Designing a nanobody against a DUF3906 family protein

The nanobody covers a patch of strands and neighboring helices on a DUF3906 family protein from Bacillales, a largely hydrophobic surface edged with acidic residues. All structures and outcomes here are computed rather than measured, so experiments might disagree.

Target sequence: MEFKIFGVGEDYTTYVVSQTKEEALELCNSLVREEDQTPIEEVSEVSFESSGRFETESGYQEMTFGEFLGKDFVYENPTIICWNE

Starting nanobody: QVQLQESGGGLVQAGGSLRLSCAASGTTLSPIYEGWYRQAPGKQREWVAGIFVTGLTNYADFVKGRFTISRDNAKNTVFLQMNSLKPEDTAVYYCNRRYPKTRREDDPWGKGTQVTVSS

The predicted pose of the binder on its target:
Amino acid sequence: MEFKIFGVGEDYTTYVVSQTKEEALELCNSLVREEDQTPIEEVSEVSFESSGRFETESGYQEMTFGEFLGKDFVYENPTIICWNE
Amino acid sequence: QVQLQESGGGLVQAGGSLRLSCAASGTTLSPIYEGWYRQAPGKQREWVAGIFVTGLTNYADFVKGRFTISRDNAKNTVFLQMNSLKPEDTAVYYCNRRYPKTRREDDPWGKGTQVTVSS
């Protein structure tokens, strides 16, 4: 249960639930080409009270990361949950 | 270059089941999110279900418990298993992929597959 939220990248930020910023970075960088890799300096921890945009039945809407994860979320491994453009 | 092709739609009676497929070609990159959306005549397109690259899934409340999204990475294909279908599920179903470090408007869409549920 010891997990945090990390934003990976400054222009196009991908939000990851993981235990360390290194785990978040490794996950995100595994999905892109070498020229698109994000340096560790562009990874920062964000609050569960911070907001992202998520698909909902009412459209693509803003909610906090805490609200998105909710009571049913069980941490098992680094997981992408949100991104911005 | 990335092309998405939906299949598996058709006519089914209420209470029936269908399995939609979305096969991708023209890329070796993994998407960060794959979603199913639907649009009925005269209505706005609405999100149905999605699956993150890491396997986390989410569903719109109106399909929760009836629809299941899944992925076969070896086939570069995402599925939507639709059970307990209702007439209000009638729509064209589209798949969409989100890629890292791209604008949402540039992410590819499929051309859609018709699902018709008769009473």

Numbering is sequential along each chain. Replaced residues always belong to the nanobody, and those they touch belong to the target. Each design is built on and compared with the best design so far, initially the starting nanobody.

What happens with tyrosine in place of Ser30, leucine in place of Thr102 and tyrosine in place of Arg103? The originals graze target Leu31, Tyr12 and Glu85. The design is far inferior by the score and has no reliable pose, which such light contacts do not explain.

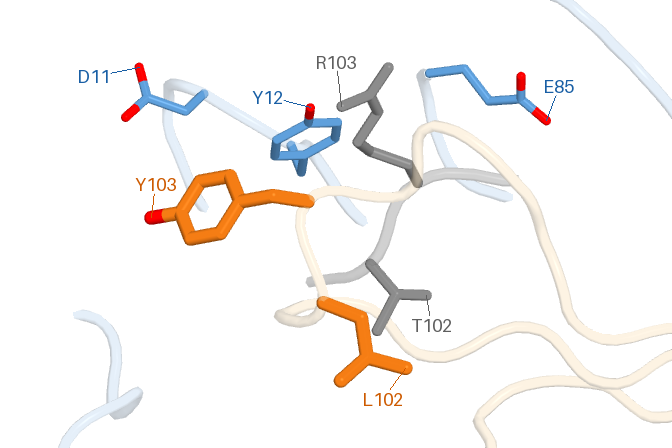
Leucine in place of Thr102 and tyrosine in place of Arg103 near target Tyr12 and Glu85, with old side chains gray, new ones orange and target residues blue. These views use one predicted model apiece and draw its polar contacts as dashes; the text follows the consensus of the predictions, so the two can differ.

How about tyrosine in place of Phe52, isoleucine in place of Thr54 and tyrosine in place of Thr102? In CDR2, Phe52 rests on Phe68, Ile80, Ile81 and Trp83, and Thr54 on Leu27 and Thr79; Thr102 brushes Tyr12. The calculation strongly disfavors this design and cannot place it confidently. A hydroxyl at 52 may suit that oily patch poorly.

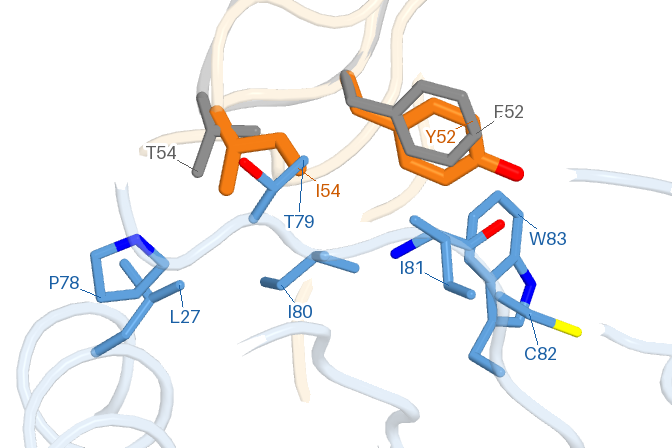
Tyrosine in place of Phe52 and isoleucine in place of Thr54, by target Leu27, Ile80 and Trp83.

What follows from phenylalanine in place of Ile32, glutamine in place of Thr54 and tryptophan in place of Arg98? Ile32 and Arg98 flank target Trp83, while Thr54 meets Leu27 and Thr79. Binding is predicted to diminish sharply, and the pose is uncertain. Each side chain grows, so crowding is plausible.

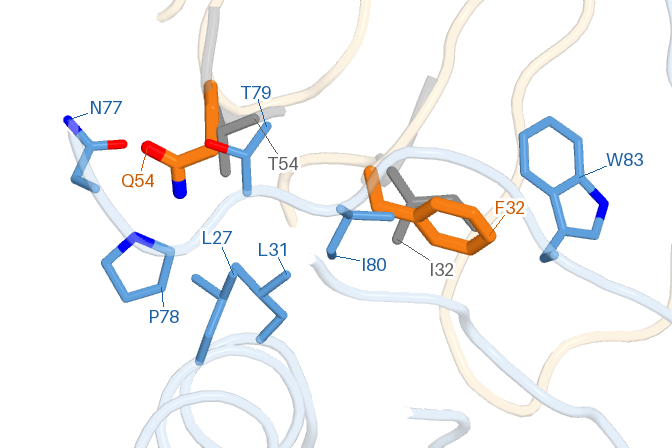
Glutamine in place of Thr54 and phenylalanine in place of Ile32, by target Thr79 and Trp83.

And tryptophan in place of Phe52, with leucine in place of Lys101? Phe52 occupies the hydrophobic patch; Lys101, in CDR3, touches Tyr12 and hydrogen-bonds to Thr38 and the Asp36 backbone. By the model, this design is much less likely to bind. No dependable pose emerges, but tryptophan may be too large, and leucine cannot form those bonds.

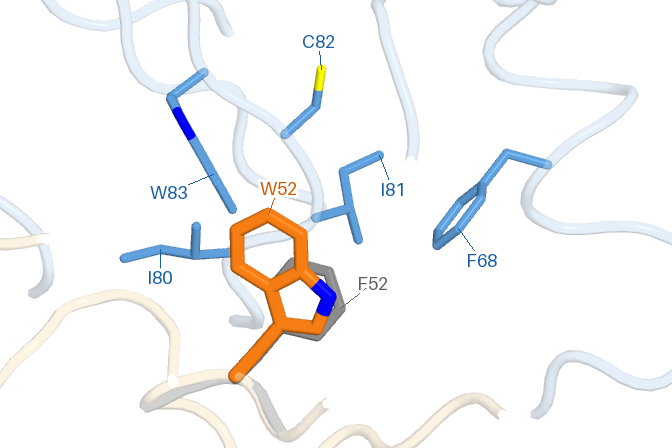
Tryptophan in place of Phe52, by target Phe68, Ile81 and Trp83.

What do arginine in place of Ser30 and lysine in place of Tyr33 do? Ser30 skims Leu31, and Tyr33 lies against Glu55 and Trp83. The pair underperforms badly in silico, leaving placement unclear. Added positive charge may not make up for losing a ring beside Trp83.

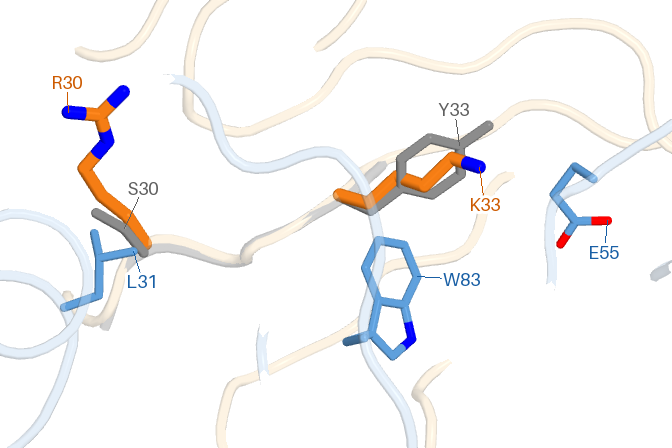
Arginine in place of Ser30 and lysine in place of Tyr33, by target Leu31, Glu55 and Trp83.

What of tryptophan in place of Leu29, proline in place of Tyr33 and glycine in place of Arg103? Tyr33 contacts Glu55 and Trp83; Leu29 only brushes Leu31 and Arg33, and Arg103 grazes Tyr12 and Glu85. The result is heavily disfavored by the calculation, with no trustworthy pose. Proline could distort CDR1 as well as removing the aromatic ring.

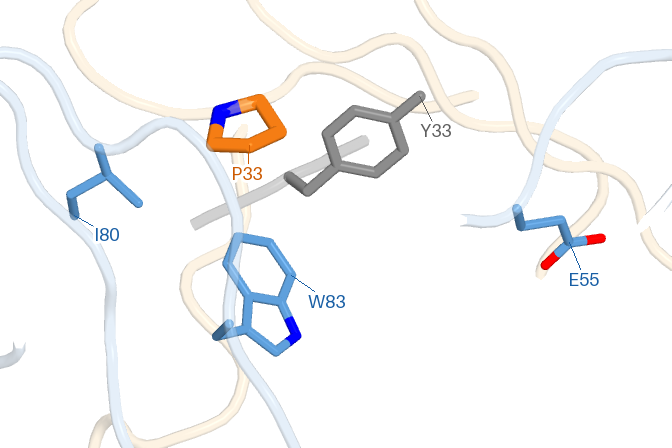
Proline in place of Tyr33, by target Glu55 and Trp83.

How do phenylalanine in place of Leu29 and aspartate in place of Leu56 fare? Leu29 is peripheral, near Leu31 and Arg33, whereas Leu56 leans on Phe68 and Thr79. By the score, the design is greatly inferior, and its position is unresolved. Burying a charge against Phe68 is probably costly.

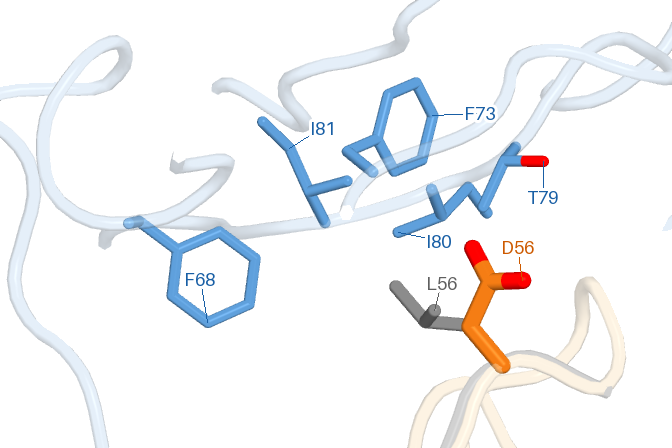
Aspartate in place of Leu56, by target Phe68 and Thr79.

What comes of alanine in place of Ile32 and glycine in place of Arg104? Ile32 touches Trp83, and Arg104 forms a salt bridge with Glu55. The replacements are predicted to diminish binding greatly. The model finds no firm pose, perhaps because both packing and charge pairing are stripped away.

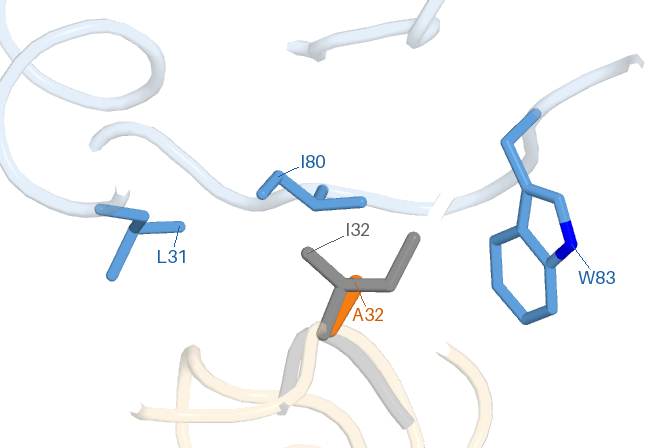
Alanine in place of Ile32, by target Ile80 and Trp83.

What about isoleucine in place of Asn58, proline in place of Arg98 and lysine in place of Arg103? Arg98 rests on Trp83; Asn58 lightly touches Glu55 and Phe68, and Arg103 skims Tyr12 and Glu85. This design underperforms in silico and lacks a convincing pose. Proline may bend the base of CDR3 unfavorably.

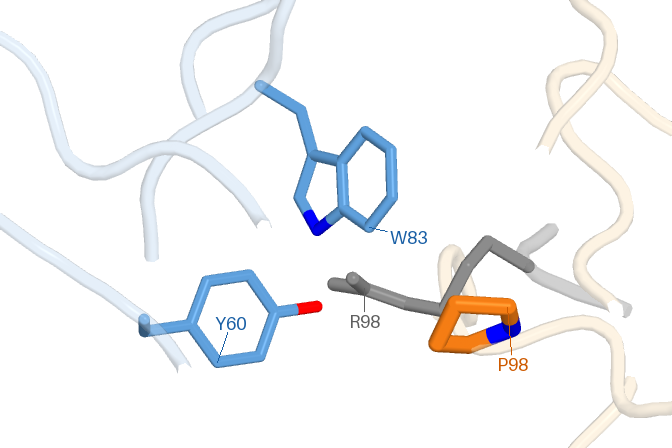
Proline in place of Arg98, by target Tyr60 and Trp83.

What is the effect of tryptophan in place of Tyr33, valine in place of Arg98 and tyrosine in place of Lys101? The first two originals contact Trp83, and Lys101 reaches Tyr12, Asp36 and Thr38. Binding becomes far less likely, by the model, with the pose in doubt. The larger rings may fit poorly, and valine offers no polar group.

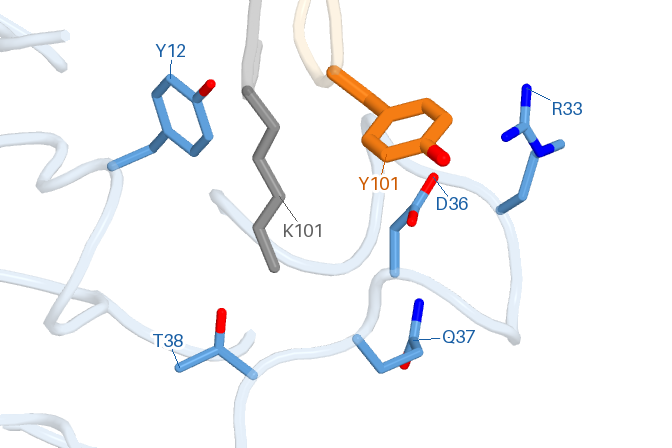
Tyrosine in place of Lys101, by target Tyr12, Asp36 and Thr38.

What happens with histidine in place of both Arg98 and Lys101? Again, the originals meet Trp83 and the area around Tyr12 and Asp36. The calculation strongly favors this pair, which becomes the best design so far. His98 keeps the packing on Trp83 and adds a hydrogen bond to it. His101 still touches Tyr12 and Asp36 but loses the lysine's hydrogen bonds. In CDR2, Thr54 gains a bond to the Ile80 backbone, and Phe52 trades Phe68 for Cys82. Compact polar rings may let the nanobody seat better, though neither histidine can be credited alone.

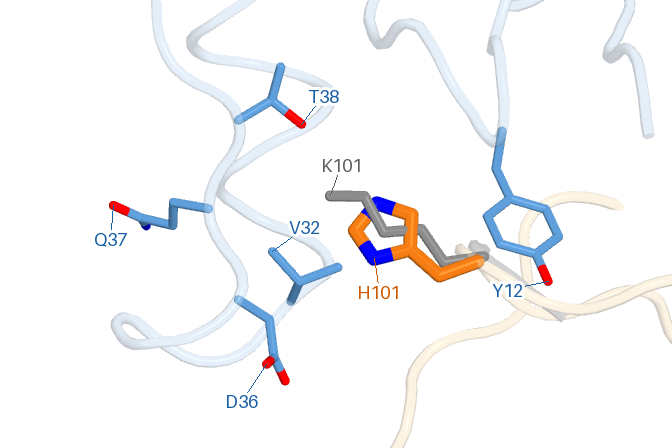
Histidine in place of Lys101, by target Tyr12, Asp36 and Thr38.

With the histidines kept, what of glutamine in place of Phe52, tyrosine in place of Leu56 and methionine in place of Asn58? Phe52 spans target Ile80 through Trp83, Leu56 touches Phe68, Thr79 and Ile81, and Asn58 meets Phe68. The design is far inferior by the score and cannot be placed reliably. Glutamine probably covers the hydrophobic strand poorly.

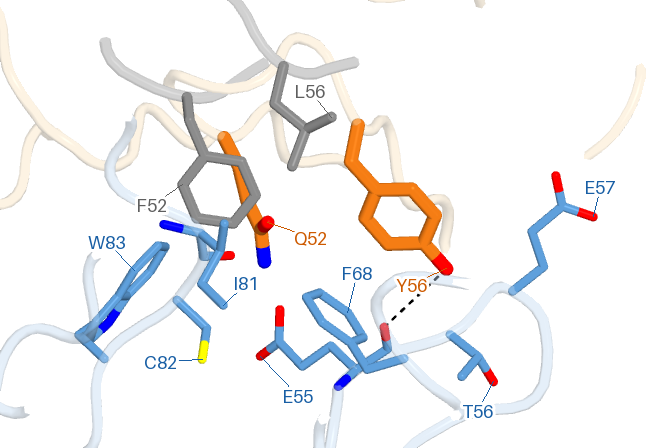
Glutamine in place of Phe52 and tyrosine in place of Leu56, by target Phe68, Ile81 and Trp83.

How about valine in place of Tyr33, leucine in place of His101 and serine in place of Arg103? Tyr33 contacts Glu55 and Trp83, His101 meets Tyr12 and Asp36, and Arg103 brushes Tyr12 and Glu85. In silico it underperforms severely, with no settled pose. Leucine may again be a poor neighbor for acidic Asp36.

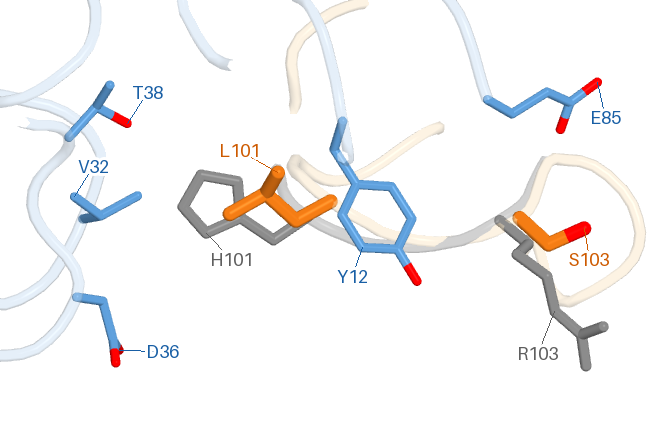
Leucine in place of His101 and serine in place of Arg103, by target Tyr12, Asp36 and Glu85.

And phenylalanine in place of both Tyr33 and Thr102, with lysine in place of Arg104? Tyr33 lies on Glu55 and Trp83, and Thr102 grazes Tyr12. Arg104 now pairs with Glu55, touches Trp83, and hydrogen-bonds to Tyr60 and, through its backbone, Glu85. A steep drop in binding is predicted. With the pose uncertain, the contacts cannot identify the cause.

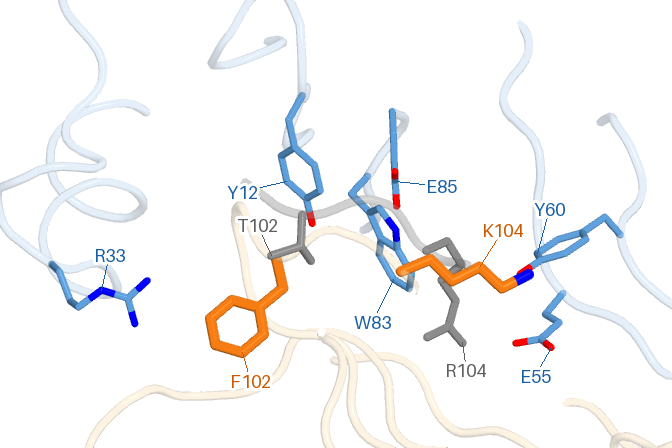
Lysine in place of Arg104 and phenylalanine in place of Thr102, by target Tyr12, Glu55 and Tyr60.

What do tryptophan in place of Pro100, lysine in place of Arg104 and aspartate in place of Glu105 bring? Pro100 touches Val32, Arg104 bridges to Glu55 near Tyr60, and Glu105 skims Glu85. This design is superior by the score and becomes the best design so far. Trp100 reaches Thr14, Cys28, Leu31, Val32 and Ile80, and that broader packing may help. Lys104 keeps the salt bridge and backbone bond and packs against Tyr60, while Asp105 still only skims Glu85. Lysine alone therefore seems unlikely to explain the previous drop.

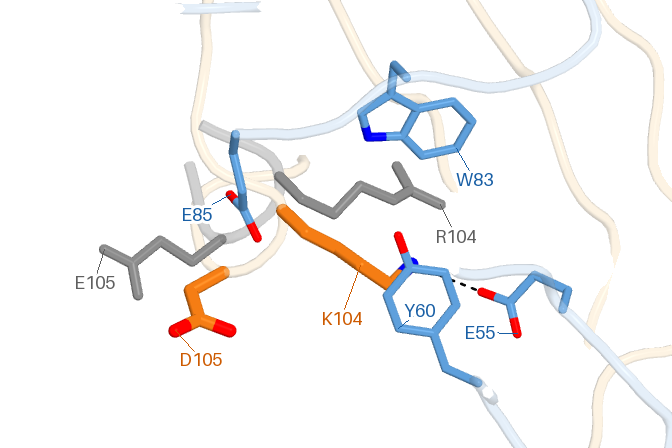
Lysine in place of Arg104 and aspartate in place of Glu105, by target Glu55, Tyr60 and Glu85.

From there, what of glycine in place of Thr54, proline in place of Trp100 and lysine in place of Arg103? Thr54 touches Leu27 and hydrogen-bonds to Thr79 and the Ile80 backbone, Trp100 covers the area around Leu31 and Val32, and Arg103 grazes Tyr12 and Glu85. The design is more likely to bind, by the model, and is kept. Gly54 bonds through its backbone to Asn77 and Thr79, and neighboring Val53 gains a backbone-to-backbone bond with Ile80. Lys103 rests on Glu85, while Pro100 touches only Val32, so the tryptophan is dispensable in this combination. Removing the side chain at 54 may let CDR2 settle closer to the target strand.

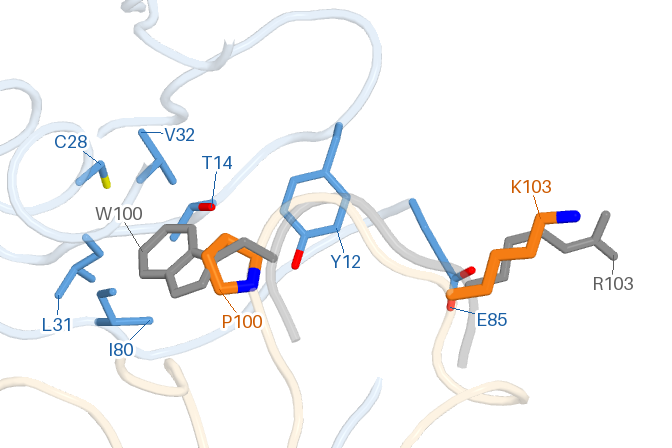
Proline in place of Trp100 and lysine in place of Arg103, by target Leu31, Val32 and Glu85.

This last design is the best overall, far superior to the start by the score and with a confidently predicted interface. It carries Gly54, His98, His101, Lys103, Lys104 and Asp105.

Final nanobody: QVQLQESGGGLVQAGGSLRLSCAASGTTLSPIYEGWYRQAPGKQREWVAGIFVGGLTNYADFVKGRFTISRDNAKNTVFLQMNSLKPEDTAVYYCNRHYPHTKKDDDPWGKGTQVTVSS

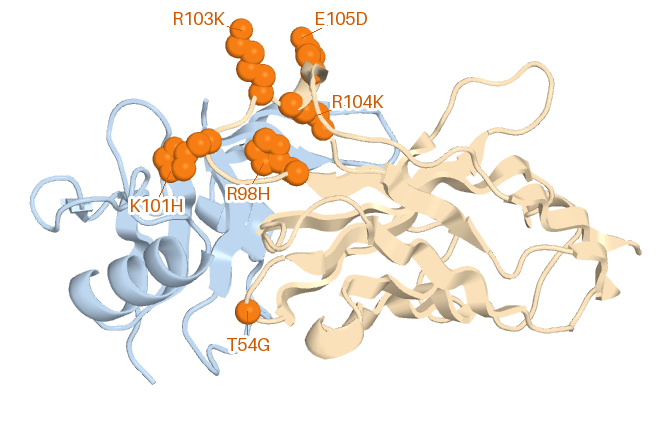
The final complex, target pale blue and nanobody pale orange, with side chains that differ from the start as orange spheres.

What does this target want from a binder? The predictions favor hydrophobic cover for its Phe68, Ile80, Ile81 and Trp83, supplied by nanobody Ile32, Tyr33, Phe52 and Leu56, with Val53 and Gly54 bonding through their backbones alongside. They favor compact polar rings at nanobody positions 98 and 101, facing target Trp83, Tyr12 and Asp36, and a positive side chain at 104 for target Glu55, which framework Tyr37 and Trp47 also contact. Lys103 sits against target Glu85, and position 100 accepts proline or tryptophan. The predictions argue against charged or polar groups at 52 and 56, extra bulk at 52, 54 or 102, and replacing Ile32 or Tyr33. Since replacements always come in groups, these are patterns rather than isolated effects.